# Minibinder variants against holo-[acyl-carrier-protein] synthase

The target is holo-[acyl-carrier-protein] synthase.

Target sequence: MIIGIGSDLIDITRVGKVIERHGERFLDRIFTAAERAKAERRAKNEKMVVATYAKRFAAKEACSKALGTGIRRGVWWRDMGVVNLPGGRPTMQLTGGALARLQALTPDGFEARIDVSITDDWPLAQAFVIISAVPLAKS

Starting binder sequence: PETKKEHNDRLIAFLRRGMATLGRAFQEAEEIGGSPETKKAAFKEADELAKKIRDLMKELKDSN

Co-folded model of the target and the binder:
């Protein structure tokens, strides 16, 4: 069953301007070390680096909306990490207040599943996050 | 090189695909269920994003 939906539309060039203005402190505040490592592997292509950051930024915003909180009330940027599953498919790894909120939304006898869709077409990026409750497997 | 009209039309198509994805996700939420509070919040966010997408598509069309 679907228990949360969020989405966001972002201008990649605006994220690029914020990175230029605020530098490493902005990146460290918003992105996990894993997210930073993935974006920086594209260092030869500045547009690809900025696009990778912008897509993660949009995914976090979408996730916060799917949680029903926005980036507030204990749900912070670094608590919502974009990670890749085996085979490369993206998902969200939640910690701290974001994880606590996800657990509060998930009914007893269910586990949460997060599905993420992230797309871009320069200079726009979109992210969609769907949170589903899936019945727990019997032991 | 891409003309301004080609650029704008490409982005309009991208935004239309985003709108269609939002519409499908919303229909699934209506059919499957969840708490009334979660549905209301999802509804509000979907409506705000749809408005933002429509406004941007209008700006792109007007600049063609």
């Amino acid at each position: 069953m679907i228990i949360g939906i969020g989405s966001d539309l972002i201008d990649i060039t605006r994220v690029g301007k914020v990175i230029e203005r605020h530098g490493e402190r902005f990146l460290d505040r918003i992105f996990t070390a894993a997210e930073r490592a993935k974006a920086e592997r594209r260092a030869k292509n500045e547009k690809m680096v900025v696009a990778t950051y912008a897509k993660r930024f949009a995914a976090k915003e979408a996730c916060s909306k799917a949680l029903g909180t926005g980036i507030r009330r204990g749900v912070w940027w670094r608590d919502m990490g974009v990670v890749n599953l085996p085979g490369g498919r993206p998902t969200m790894q939640l910690t701290g207040g974001a994880l606590a909120r996800l657990q509060a939304l998930t009914p007893d006898g269910f586990e949460a599943r997060i599905d993420v869709s992230i797309t871009d077409d320069w200079p726009l990026a979109q992210a969609f996050v769907i949170i589903s409750a899936v019945p727990l497997a019997k032991s | 090189p891409e003309t301004k009209k080609e650029h704008n039309d490409r982005l309009i198509a991208f935004l239309r695909r985003g709108m269609a994805t939002l519409g499908r996700a919303f229909q699934e939420a209506e059919e499957i269920g969840g708490s009334p509070e979660t549905k209301k919040a999802a509804f509000k966010e979907a409506d705000e994003l749809a408005k933002k997408i429509r406004d941007l598509m209008k700006e792109l069309k007007d600049s063609n």

Every structure and binding outcome described here is a computational prediction, not a measurement.

## Round 1: G18→W

Binder G18, in helix 1, only grazes target Q126 and F128. With tryptophan here, the binder is less likely to bind, by the model, and the starting sequence remains the working design. The variant has no reliable placement on the target. Glycine may let the helix lie closer to the target's strand than an indole ring allows.

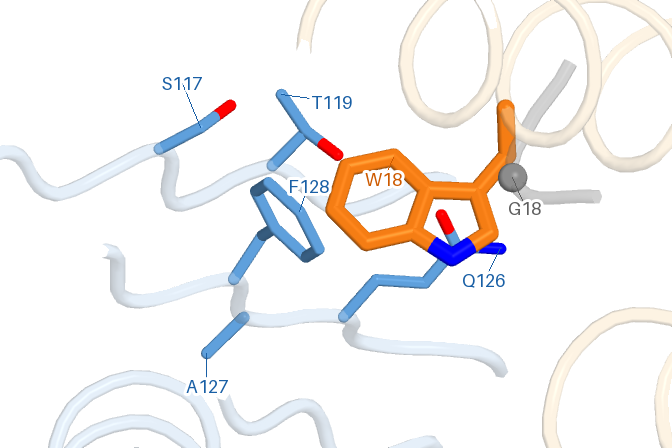
G18→W, with the old residue in gray, the new one in orange, and target residues including T119, Q126 and F128 in blue. Dashes in these pictures mark polar contacts in a single prediction; the discussion ignores those that don't recur across predictions.

## Round 2: E45→K

In helix 2, binder E45 rests against target K65 and forms a salt bridge with it. The model rates the lysine variant less likely to bind, and the change is dropped. Its position on the target is uncertain, but reversing the charge plausibly turns an attraction to K65 into a repulsion.

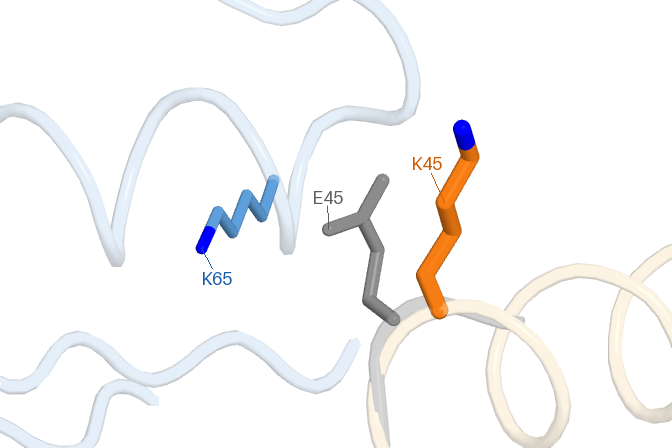
E45→K beside target K65, with the variant laid onto the earlier design's pose.

## Round 3: G18→Y

Tyrosine replaces binder G18, which lies just within reach of target Q126 and F128. Binding becomes less likely in the model, so glycine stays. No convincing complex emerges. As with tryptophan, an aromatic ring probably needs more room than this site offers.

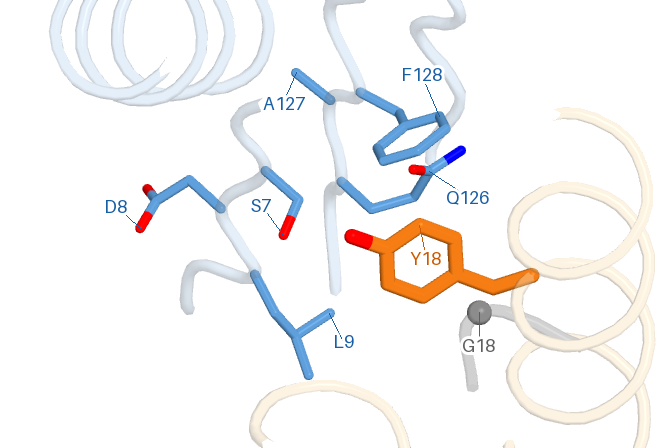
G18→Y among target residues including S7, L9, Q126 and F128.

## Round 4: E28→L

Binder E28, toward the end of helix 1, makes marginal contact with target I2. The leucine variant is more likely to bind, by the model, and becomes the working design. Binder L28 now sits firmly against I2. The likely reason is that a nonpolar side chain can cover an isoleucine without the cost of drawing a charged group away from water.

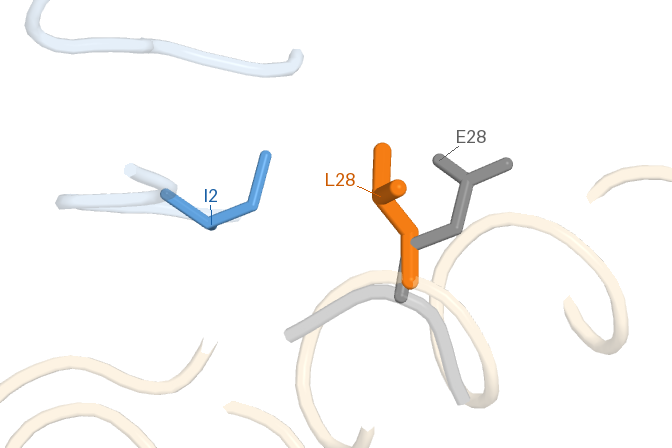
E28→L next to target I2.

## Round 5: E45→L

In the working design, binder E45 lies against target G6 and hydrogen-bonds to both the backbone and the side chain of target S7. Leucine leaves the binder less likely to bind in the prediction, and glutamate is retained. The model cannot place the variant with confidence. Neither leucine nor lysine has a side chain that accepts hydrogen bonds as glutamate does, which could account for both results.

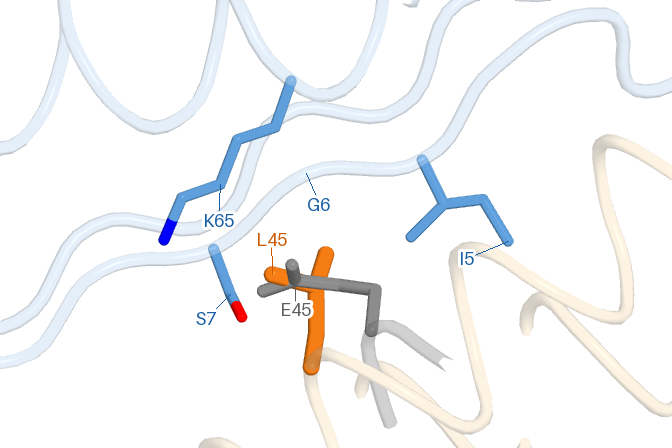
E45→L overlaid on the earlier design's pose, with target I5, G6, S7 and K65.

## Round 6: G34→L

Binder G34 sits in the loop between the helices and brushes target I2. By the model, leucine here makes binding less likely, and the change is set aside. There is no dependable bound structure to inspect. Glycine can adopt backbone angles that strain other residues, and this turn may need them.

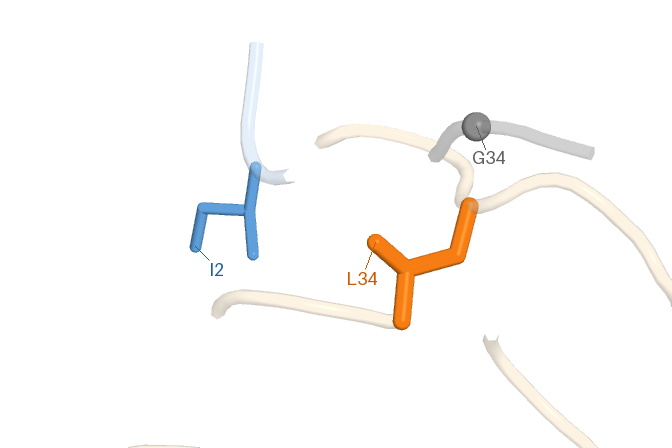
G34→L near target I2.

## Round 7: I53→L

Binder I53, in helix 2, lightly touches target L9 and Q126. Its isomer leucine gives a design the model considers less likely to bind, so isoleucine remains. The binding arrangement is unresolved, and the original light contacts do not explain why moving a branch point matters.

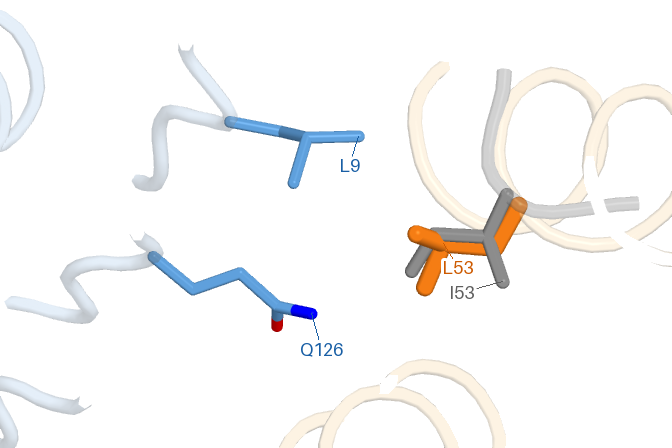
I53→L with target L9 and Q126.

## Round 8: R10→K

Binder R10, early in helix 1, leans on target D121 and makes a salt bridge to it. The lysine version is far less likely to bind, by the model, and is discarded. It settles into no trustworthy position. Positive charge alone seems insufficient, perhaps because arginine reaches farther and its flat guanidinium group can donate hydrogen bonds to both oxygens of a carboxylate.

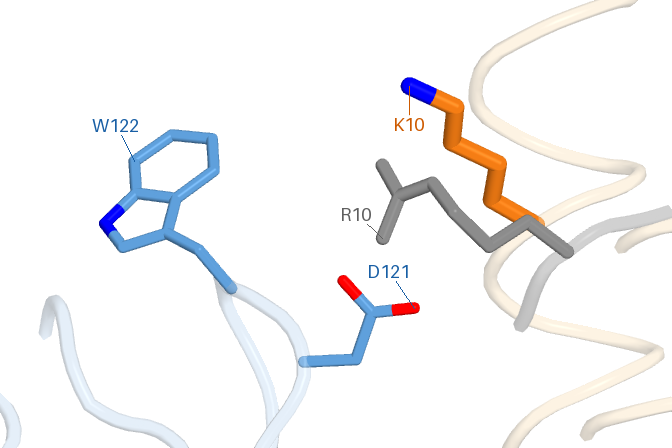
R10→K beside target D121 and W122.

## Round 9: L11→W

In helix 1, binder L11 nestles against target P123 and L124, where a loop runs into a strand. Tryptophan sharply lowers the modelled likelihood of binding, and leucine is kept. The variant's contacts cannot be read reliably. Both residues are hydrophobic, so the bulk and rigidity of the ring are the probable trouble.

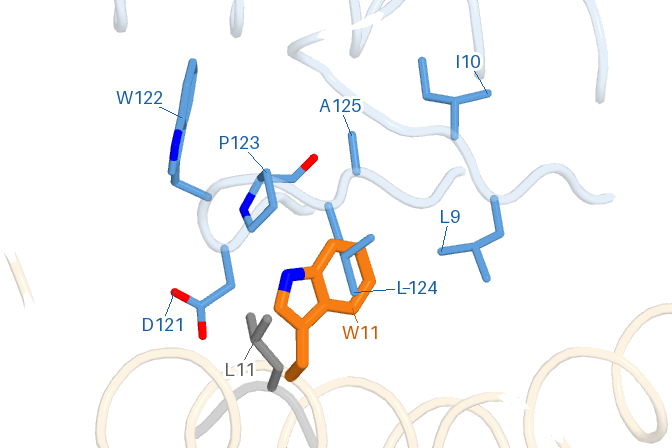
L11→W laid onto the earlier design's pose, with target residues including W122, P123 and L124.

## Round 10: R10→D

Aspartate takes the place of binder R10, the salt-bridge partner of target D121. The model finds this binder much less likely to bind, and the working design keeps arginine. No clear docking is predicted. Aspartate could repel D121, although the lysine result suggests that losing arginine's shape is already costly.

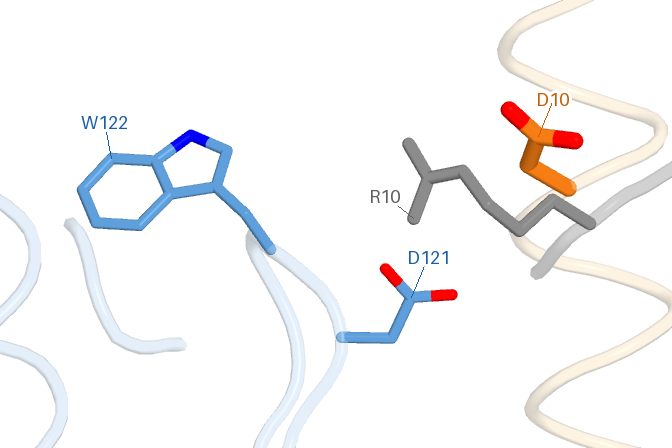
R10→D beside target D121 and W122.

## Round 11: F14→Q

Binder F14, in helix 1, spreads across target T119, D120, D121, L124, A125 and Q126, on both sides of a hairpin turn. With glutamine, binding is far less likely according to the model, so the change is not adopted. The predicted complex is too uncertain to interpret. A flexible, polar amide presumably cannot replace the broad nonpolar face of the ring.

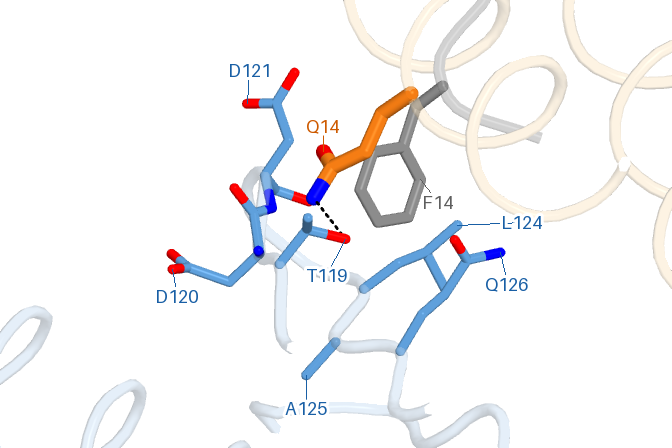
F14→Q with target T119, D120, D121, L124, A125 and Q126.

## Round 12: A25→L

Binder A25, in helix 1, only just reaches target I5 and I130. The leucine variant is about as likely to bind as the working design, by the model, and alanine stays. Binder L25 presses against target I5, F128 and I130, while binder L49 shifts from target F128 to S7. The added hydrophobic contact may be offset by that shift or by an imperfect fit.

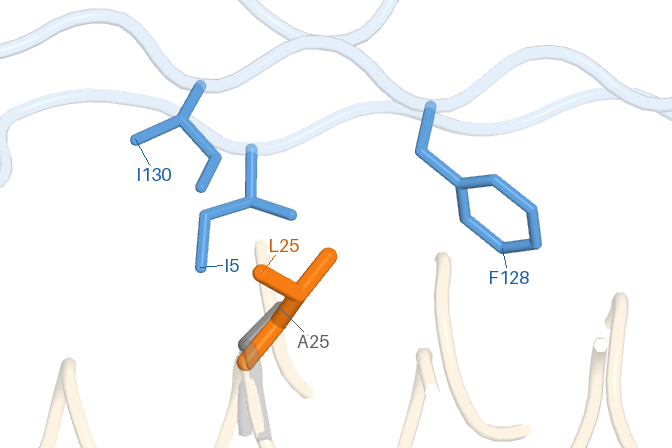
A25→L facing target I5, F128 and I130.

## Round 13: F14→W

Tryptophan replaces binder F14 over the target hairpin, at T119 to D121 and L124 to Q126. The result is much less likely to bind in the model, and phenylalanine remains. No credible bound arrangement appears. Taken with the glutamine variant, this suggests a site that needs a nonpolar group close to the size and shape of a phenyl ring.

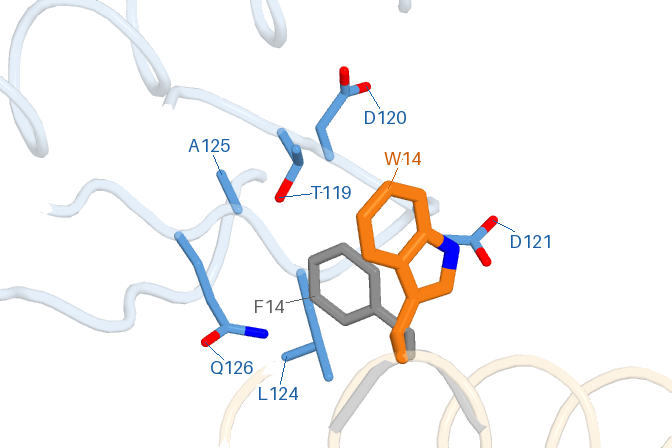
F14→W superimposed on the earlier design's pose, with target residues including T119, D121, L124 and Q126.

## Round 14: L49→Q

Binder L49, in helix 2, rests on target F128. Glutamine makes the binder far more likely to bind, by the model, and joins L28 in the working design. Binder Q49 lies against target S7, and farther away, binder I32 and G34 gain backbone-to-backbone hydrogen bonds with target I2.

A polar amide probably suits the surroundings of a serine better than leucine does. It may also let the binder settle so that its loop meets the target's first strand, though the contacts do not show how the two effects are linked.

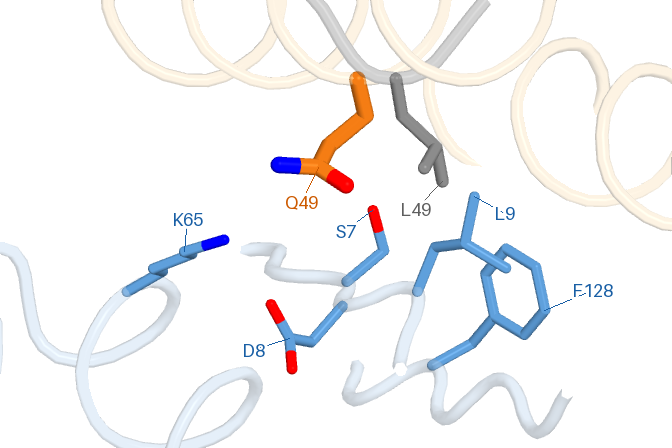
L49→Q with target S7, D8, L9, K65 and F128.

## Round 15: G18→N

Binder G18, still in faint contact with target Q126 and F128, becomes asparagine. The modelled chance of binding falls steeply, and glycine is retained. Binder N18 hydrogen-bonds to target T119 and Q126 and lies against Q126 and F128. However, binder F14, A42 and E45 lose their packing against target Q126, I5 and G6, respectively.

All three replacements for this glycine fit the inference that a side chain here obstructs close approach. New local hydrogen bonds need not make up for looser packing across both helices.

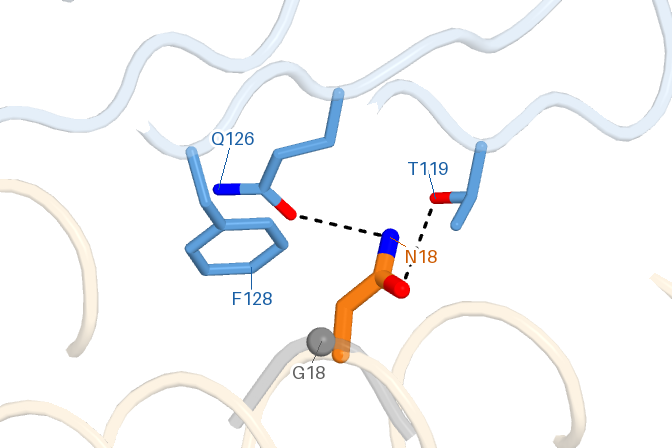
G18→N with target T119, Q126 and F128.

## Round 16: A25→I

Isoleucine replaces binder A25, whose methyl group skims target I5 and I130. By the model, this design is more likely to bind, and the change is carried forward. Binder I25 fits against target I5, F128 and I130, probably burying more of this hydrophobic patch.

Leucine reaches the same residues in round 12 without a benefit. Isoleucine's branching may fit better, but the working design now also contains Q49, so the comparison does not isolate shape.

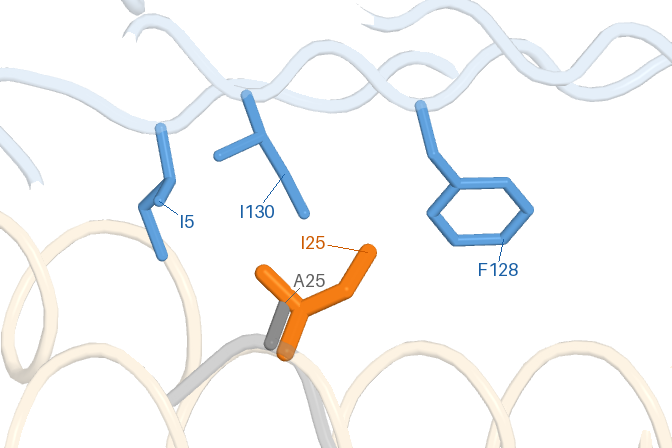
A25→I facing target I5, F128 and I130.

## Round 17: L22→V

Binder L22, in helix 1, has glancing contacts with target S7 and F128. The model judges the valine variant less likely to bind, so leucine stays. Binder V22 rests against target F128 and binder Q49 gains a hydrogen bond to target S7, but binder I32 and G34 both lose their backbone hydrogen bonds to target I2. The shorter side chain may reseat the helices at the expense of those bonds.

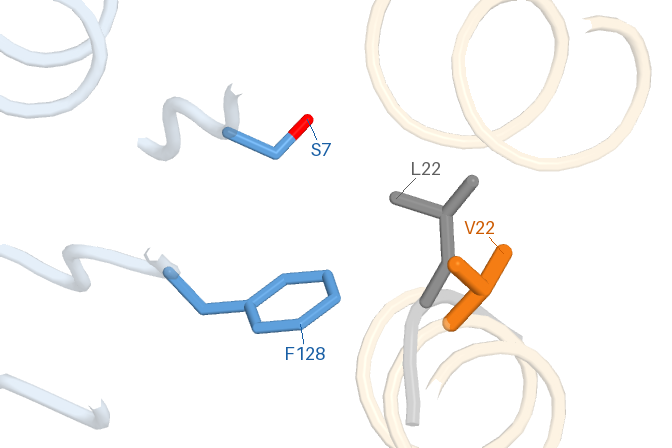
L22→V near target S7 and F128.

## Round 18: L15→F

Binder L15, in helix 1, sits against target L9 and L124. With phenylalanine the binder is far less likely to bind, by the model, and the working design is unchanged. Binder F15 touches the same pair, but other contacts move. Binder R17 gains a salt bridge to target D121 as binder L11 loses contact with it. Binder I32 gives up its packing and backbone hydrogen bond with target I2 and meets target M1, while binder G33 bonds to the I2 backbone instead. The larger ring appears to nudge the binder into a less favorable alignment.

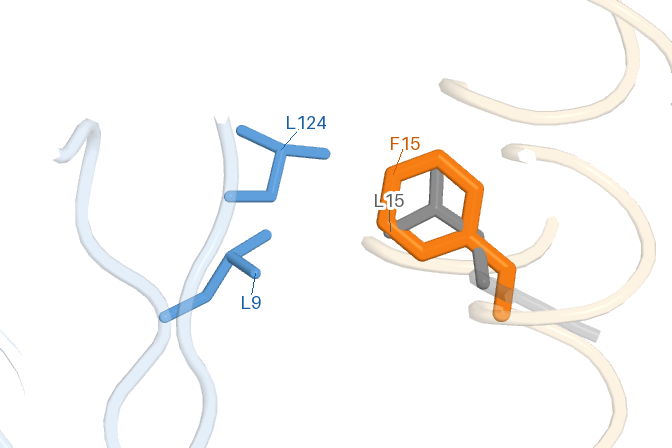
L15→F with target L9 and L124.

## The design with E28→L, L49→Q and A25→I

The best design in the series carries these three changes and is far more likely to bind than the starting binder, by the model. Its interface is predicted with confidence.

Final binder sequence: PETKKEHNDRLIAFLRRGMATLGRIFQLAEEIGGSPETKKAAFKEADEQAKKIRDLMKELKDSN

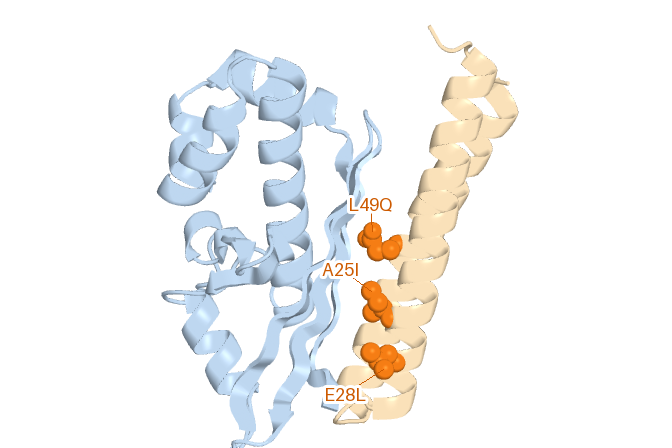
The whole final complex, with the target in pale blue, the binder in pale orange, and the side chains changed by A25→I, E28→L and L49→Q as orange spheres.

## What this target wants from a binder

At the target hairpin around D121 to L124, the predictions favor a closely fitted group on binder helix 1: arginine at 10 for the salt bridge to D121, phenylalanine at 14, and leucines at 11 and 15. Every replacement tried in this group makes modelled binding far less likely.

Farther along that helix, they favor aliphatic side chains, with binder I25 covering target I5, F128 and I130, and binder L28 covering target I2. The highest-ranked designs also pair the backbone of binder I32 and G34 with target I2. Near target S7 the preference turns polar, with binder E45 supplying hydrogen bonds and Q49 lying alongside.

The predictions argue against adding side chains at binder G18 or G34, putting larger rings at 11, 14 or 15, and removing the carboxylate at 45. Even the conservative changes R10→K, L22→V and I53→L are disfavored, as are new local contacts that come at the cost of the fit elsewhere.